Engineer: The target is the reductase component of p-hydroxyphenylacetate 3-hydroxylase from Pseudomonadota: MSSKTFDTLSFRKALGNFATGVTIITARAEDGSLAGVTANSFSSVSLEPPLVLWSLDRSSPSLATMEKASHFCVNVLSEYQEDLCMRFAKSGDDKFIGIDYGEALGGAPSFEGCLALFECRNVIRHDGGDHVIIVGEVERYTVHEGKPLIFFRGRIGDLASK

The starting design is an 82-residue minibinder: MSPLERLREKAKGMGAWEQLDALIDFLEEYLATDDPPEELREEAQEVLDEARYLRIVAQDGRSPAKRQEIREFVEWAFEVLG

A model of the two together, with the target as the first chain:
Amino acid sequence: MSSKTFDTLSFRKALGNFATGVTIITARAEDGSLAGVTANSFSSVSLEPPLVLWSLDRSSPSLATMEKASHFCVNVLSEYQEDLCMRFAKSGDDKFIGIDYGEALGGAPSFEGCLALFECRNVIRHDGGDHVIIVGEVERYTVHEGKPLIFFRGRIGDLASK
Amino acid sequence: MSPLERLREKAKGMGAWEQLDALIDFLEEYLATDDPPEELREEAQEVLDEARYLRIVAQDGRSPAKRQEIREFVEWAFEVLG
């Protein structure tokens, strides 16, 4: 039985009532290819084992690298990183050229100034319709002081701006 | 021809992702450098917010359905703002 979907603008607006942080998910495959994708679908899953998830559009050019990489890094963005957020939301131009980044487990890029880094082993993927749900086991994490970049009702900002 | 009408004509030769990015750039500049009447500012800001949201959640998807969704959004934006 097929479900009905339509007015995607209305549905996206409805989903936007759930405020989220913003992440950039990064990975490096064995062939050296890099991926970086802005995502607001990050969620905790389990404490024991320590699991998180996020989802990626099946038609994304980044999917191949994300599936091949042994690890990915969840870069939780701070209030000052809106430019980085928008940079990694764009299509597959050379997103990493001209910016500084470090190296997390598995060679995944990491960004300075983030509130937290979750360095994850790629564990399993699940079907999520037009997305793939990607589950990772956190092997290392880092936390810093600061305020988050917030996504709420189509707006990107800090906690104070709504 | 207004700046928005010029953008709409130029967009006819662009791919879906280029259209969305050009719209975002236009609205960001419009809201930053122009001083539109309050009602027009609210409409432009609302369209810009939705365009940025689409830009983020689309995750650079390349499917025909995703490209069509983007083109339909851009047409809606031109209608609302025109």

How does it sit?

Analyst: All structures and binding changes here are computed predictions, not laboratory measurements. The binder's third helix lays Tyr53 and Ile56 against target Phe151, while its Glu46 and Asp49 form salt bridges with target Lys13 and Arg155. The following loop, from binder Gln59 to Ser63, hydrogen-bonds along the target stretch from Ser55 to Ser60. The fourth helix covers target Leu9.

Engineer: What does Arg55Leu do in the third helix?

Analyst: It is predicted to boost binding and becomes the reference. Arginine lies against target Met86, Ala89 and Lys90 and hydrogen-bonds to the Ala89 backbone. Leucine keeps only the packing with Ala89 and Lys90, but a compact, uncharged side chain may be a better neighbour for that lysine.

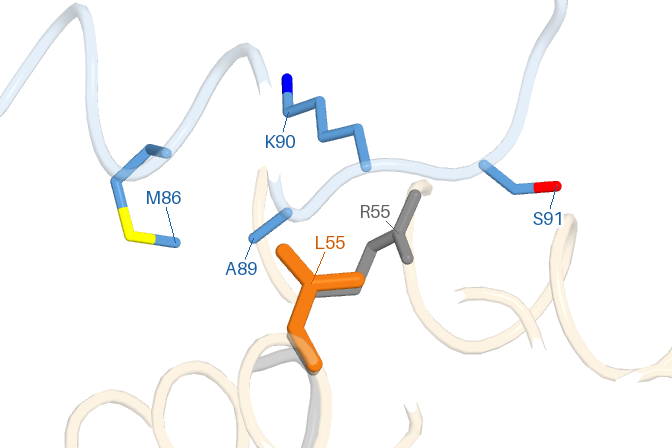
Arg55Leu beside target Met86, Ala89 and Lys90, with the old side chain gray, the new one orange and target residues blue. In every panel, a dashed line is a polar contact in that particular model; some don't hold up in repeat predictions, and the text doesn't count them.

Engineer: And Phe73Ala, in the fourth helix?

Analyst: Predicted binding holds about level, so the reference stays. The ring rests on target Leu9, whereas alanine only grazes target Arg12. That packing seems dispensable, perhaps because binder Trp76 also covers Leu9.

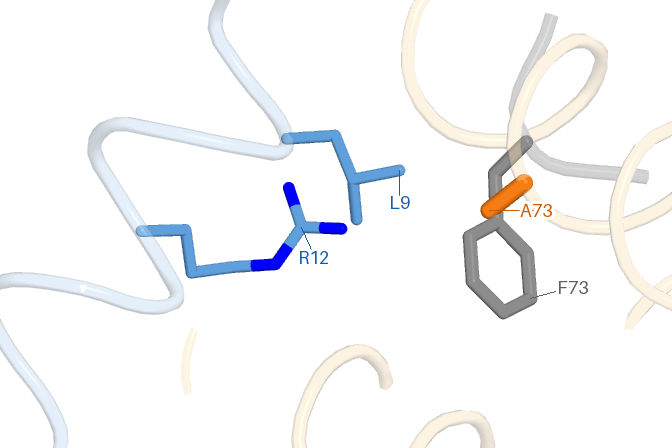
Phe73Ala near target Leu9 and Arg12.

Engineer: How about Gly61Arg + Ser63Tyr in the loop?

Analyst: The modelled interface deteriorates sharply. In the reference, Gly61 skims target Asp57, Ser59 and Ser60, and the Ser63 backbone bonds to target Ser59. The mutant cannot be placed reliably. Bulky side chains may crowd the loop, but neither mutation can be blamed alone.

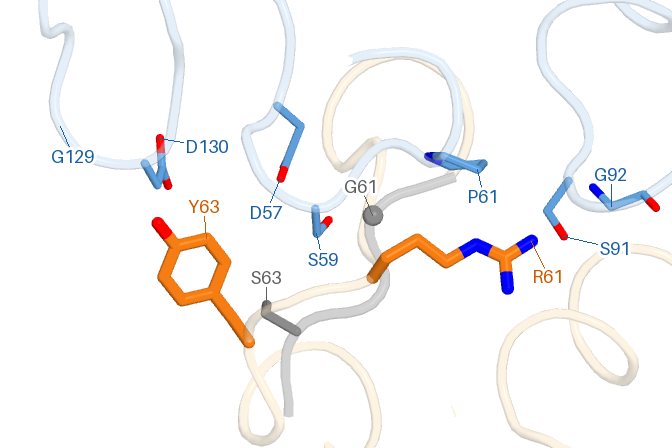
Gly61Arg + Ser63Tyr with target Asp57, Ser59 and Pro61.

Engineer: What about Gln59Phe + Gly61Ser, also in the loop?

Analyst: That pair is predicted to diminish binding greatly. Gln59 nestles against target Val37 and Leu56 and hydrogen-bonds to target His131 and the Ser55 and Asp57 backbone. A phenyl ring cannot supply those bonds, though with two mutations and no trustworthy bound structure, the cause remains uncertain.

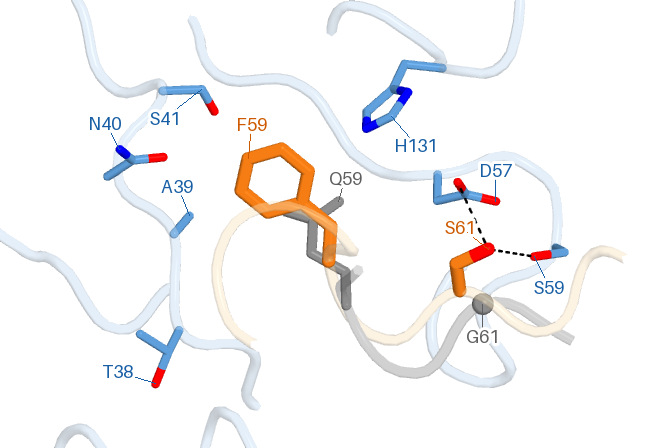
Gln59Phe + Gly61Ser with target Asn40, Asp57, Ser59 and His131.

Engineer: And the loop mutation Arg62Leu?

Analyst: The modelled interface deteriorates. Both residues bond to target Ser59 through their backbone and lean on target Pro61, so the contacts do not explain the loss.

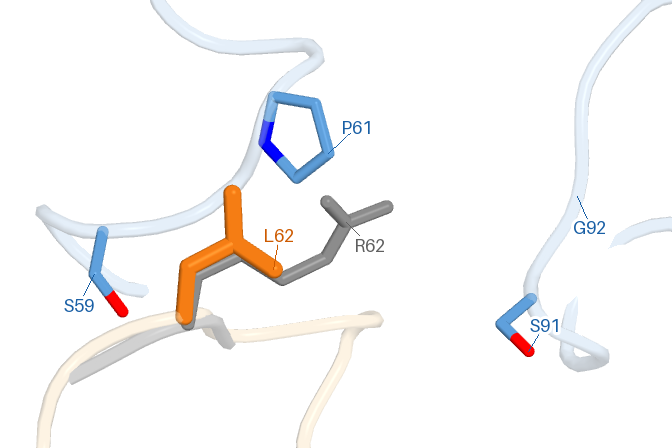
Arg62Leu near target Ser59 and Pro61.

Engineer: What happens with nearby Asp60Thr?

Analyst: It is predicted to diminish binding severely. Aspartate sits against target Pro61 and Ser91, hydrogen-bonding to the serine, while the mutant has no dependable placement. Threonine, neutral and branched near the backbone, may be unable to reproduce that fit.

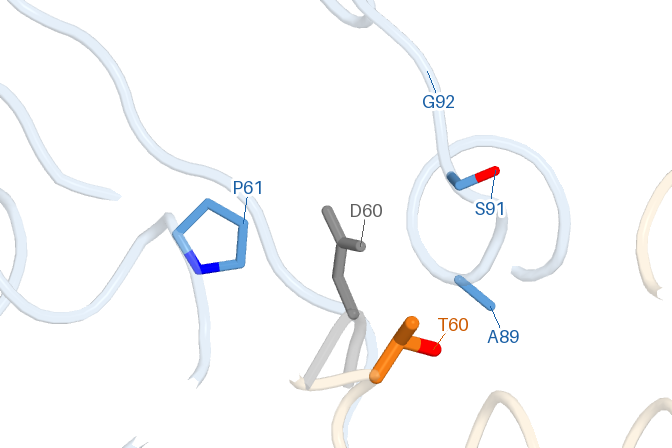
Asp60Thr with target Pro61, Ser91 and Gly92.

Engineer: How does Leu55Phe + Ser63Gly fare?

Analyst: The modelled interface deteriorates, so Leu55 and Ser63 stay. Phenylalanine adds target Met86 to leucine's partners, and glycine keeps the backbone bond to target Ser59. Binder Arg52 loses its touch on Met86, while binder Asp21 gains a salt bridge with target Lys90. Either the ring's bulk or a looser loop could be responsible.

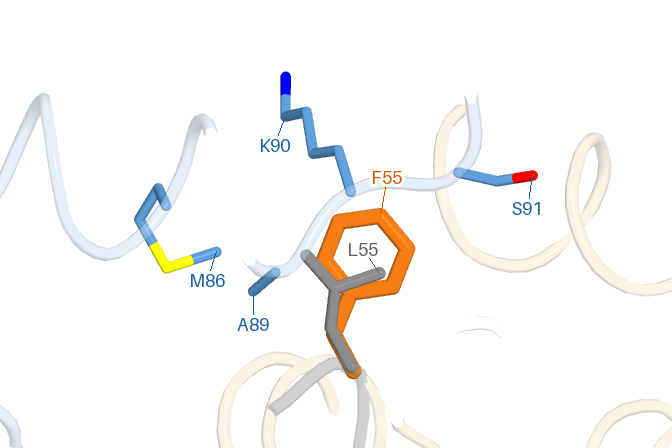
Leu55Phe beside target Met86, Ala89 and Lys90.

Engineer: What about Asp21Glu, in the second helix?

Analyst: The modelled interface improves, and Glu21 joins Leu55 in the reference. Aspartate hardly reaches target Lys90. Glutamate lies against it and hydrogen-bonds to the target Ser91 backbone, while binder Asp60 gains a bond to the target Gly92 backbone. The charge is unchanged, so the extra reach probably matters.

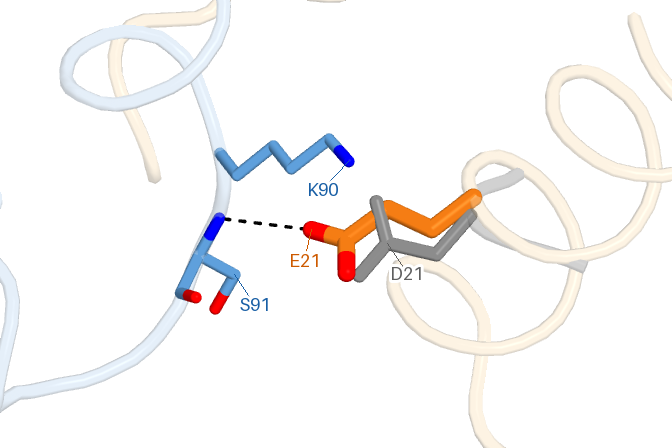
Asp21Glu beside target Lys90 and Ser91.

Engineer: And Leu54Asp, in the third helix?

Analyst: This is predicted to diminish binding substantially. Packing against target Arg12 gives way to a salt bridge with it, and binder Glu50 loses contact with target Leu9 and Lys13. New salt bridges elsewhere do not compensate. Leucine probably suits arginine's hydrocarbon stem, where a carboxylate would pay to shed its water.

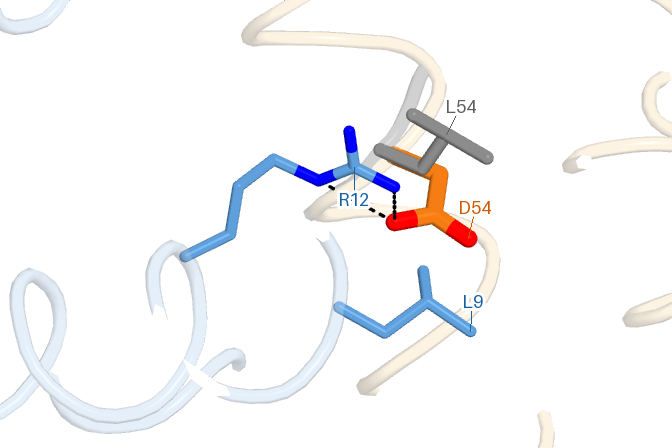
Leu54Asp near target Leu9 and Arg12.

Engineer: What does Glu50Trp + Tyr53Met do on that helix?

Analyst: It leaves predicted binding much the same and is not kept. Tryptophan trades target Leu9 for Arg153 and Gly154, retaining Lys13. Methionine loses tyrosine's hydrogen bonds to the target Arg12 and Gly16 backbone but still meets target Arg12, Phe151 and Gly154. Gains and losses may cancel.

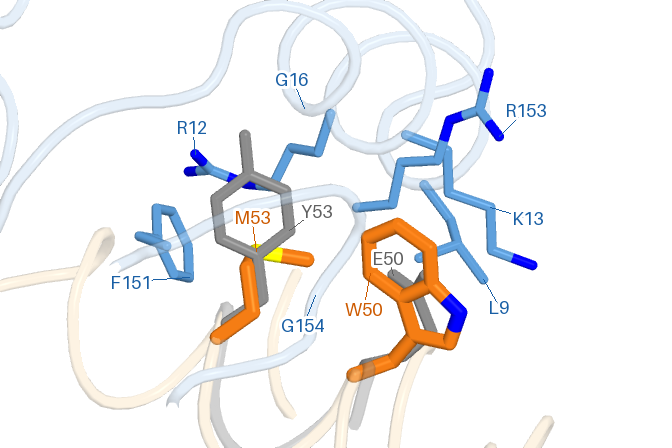
Glu50Trp + Tyr53Met with target Arg12, Lys13, Phe151 and Gly154.

Engineer: How about Trp76Arg, in the fourth helix?

Analyst: Here the modelled interface deteriorates. Both side chains touch target Leu9, but a broad ring is probably better cover for leucine than a charged chain. Elsewhere, binder Glu50 swaps packing for a salt bridge with target Lys13, and binder Asp60 loses its bond to target Gly92.

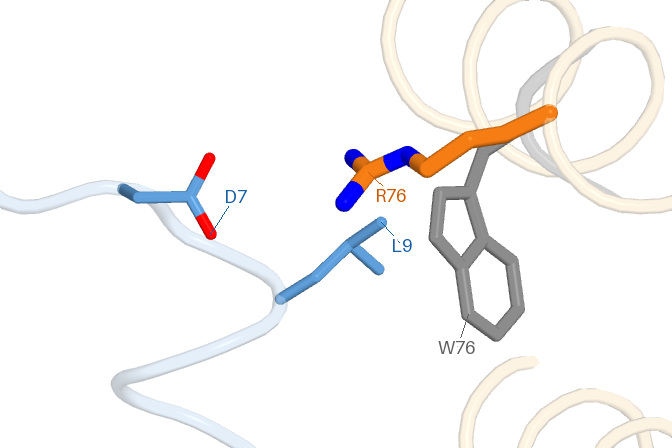
Trp76Arg near target Asp7 and Leu9.

Engineer: And Gln59Lys in the loop?

Analyst: It is predicted to diminish binding steeply. Lysine touches target Leu56 and His131 but makes none of glutamine's hydrogen bonds, and binder Asp60 shifts from target Ser91 to Ser60 and Ser62. This suggests the site prefers a neutral amide, which can both donate and accept hydrogen bonds.

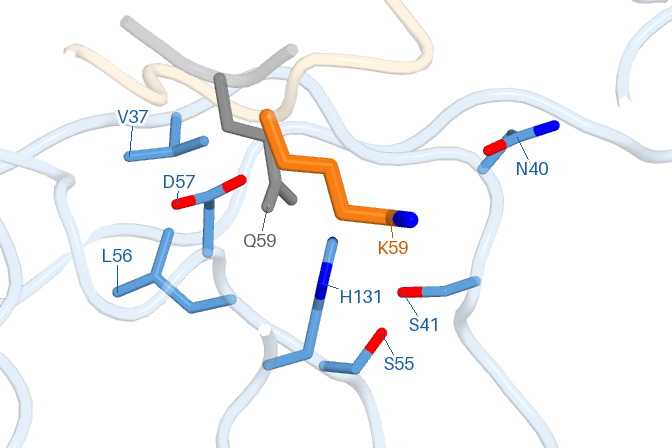
Gln59Lys with target Val37, Ser55, Leu56, Asp57 and His131.

Engineer: What comes of Glu21His?

Analyst: The modelled interface is about as good, and Glu21 stays. Histidine likewise reaches target Lys90 and bonds to the target Ser91 backbone, which supports reach mattering more than negative charge.

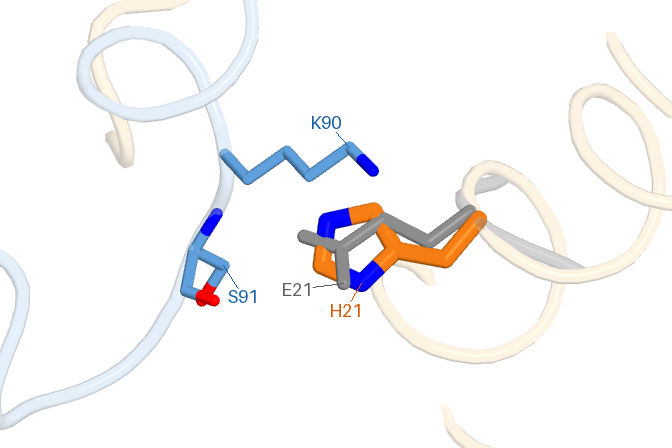
Glu21His beside target Lys90 and Ser91.

Engineer: And Glu69Gln, in the fourth helix?

Analyst: Predicted binding hardly moves, so the reference stands. Glutamate contacts target Thr8 and forms a salt bridge with target Arg12, while glutamine merely brushes both. That bridge may contribute little, or a new one between binder Lys66 and target Asp57 may offset its loss.

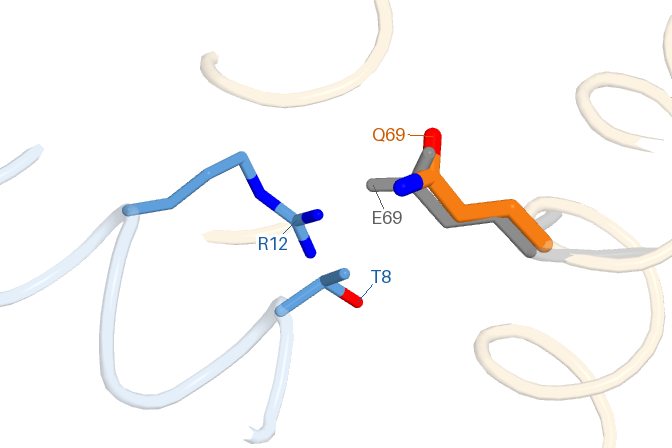
Glu69Gln near target Thr8 and Arg12.

Engineer: What about Ala58Asn + Gly61Glu, where the third helix meets the loop?

Analyst: The modelled interface deteriorates badly. Binder position 58 scarcely meets target Asp57 in either form, but Glu61 presses on target Asp57 and Ser59, bringing two negative charges together. Binder Asp60 also loses its bond to target Ser91. Repulsion and crowding are plausible causes, though Gly61Glu is not seen alone.

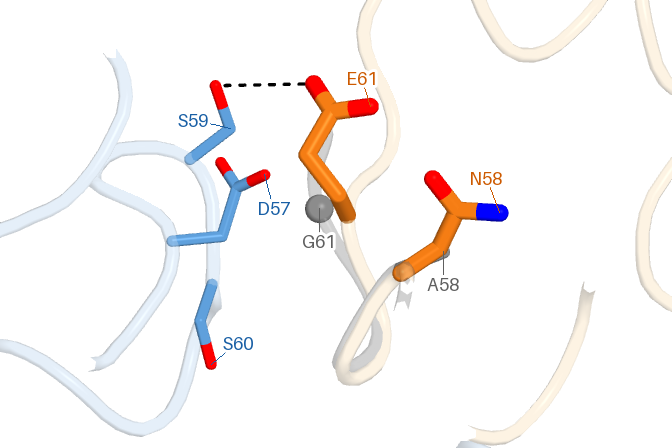
Ala58Asn + Gly61Glu with target Asp57, Ser59 and Ser60.

Engineer: How does Arg52Thr + Val57Thr fare in the third helix?

Analyst: The pair is predicted to boost binding and enters the reference. Position 52 gives up a salt bridge with target Glu82 and contact with target Met86, settling against target Ile156. Position 57 remains just within reach of target Arg12, Asn40 and His131. Binder Gln45, Tyr53 and Leu55 gain packing with target Arg155, Leu15 and Met86 respectively, although Tyr53 loses its bond to the Arg12 backbone. The helix may seat more snugly, but neither mutation can take sole credit.

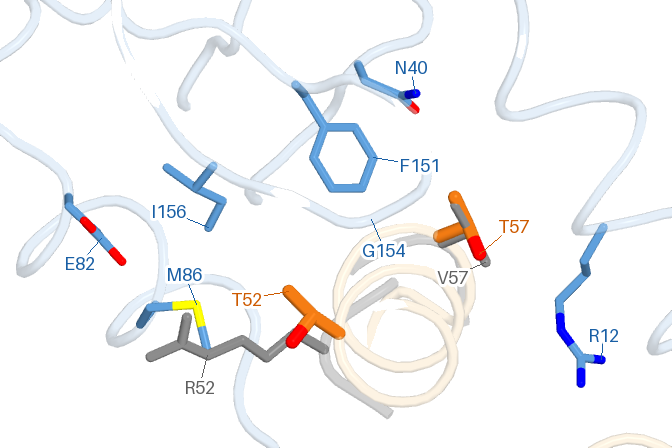
Arg52Thr + Val57Thr with target Arg12, Asn40, Glu82, Met86 and Ile156.

Engineer: Which design is best overall?

Analyst: The one carrying Asp21Glu + Arg52Thr + Arg55Leu + Val57Thr. Its modelled interface improves greatly on the start and is predicted with confidence: MSPLERLREKAKGMGAWEQLEALIDFLEEYLATDDPPEELREEAQEVLDEATYLLITAQDGRSPAKRQEIREFVEWAFEVLG

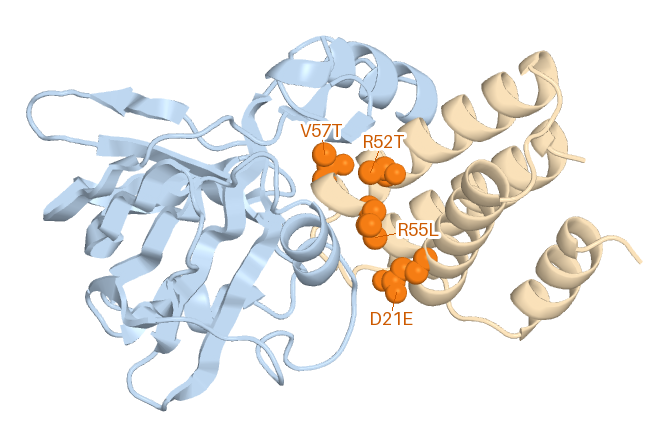
The whole final complex, with the target pale blue, the binder pale orange and side chains that differ from the start as orange spheres.

Engineer: So what does this target want from a binder?

Analyst: The predictions favor a closely fitted polar loop, with binder Gln59 bonding to the target backbone, Asp60 meeting target Ser91, and arginine over leucine at binder position 62. Keeping Gly61 looks prudent, although it is only ever replaced alongside another mutation.

On the binder's helices, they favor nonpolar packing: Leu54 on target Arg12, Leu55 on target Met86, Ala89 and Lys90, and Trp76 on target Leu9. Binder Tyr53 and Ile56 cover target Phe151, threonines suit positions 52 and 57 as a pair, and position 21 benefits from the reach of glutamate or histidine. Binder Glu69 and Phe73 appear more forgiving.

The predictions argue against bulk or negative charge beside target Asp57, against replacing the loop's hydrogen-bonding side chains, and against trading nonpolar packing for charge, even when a salt bridge results.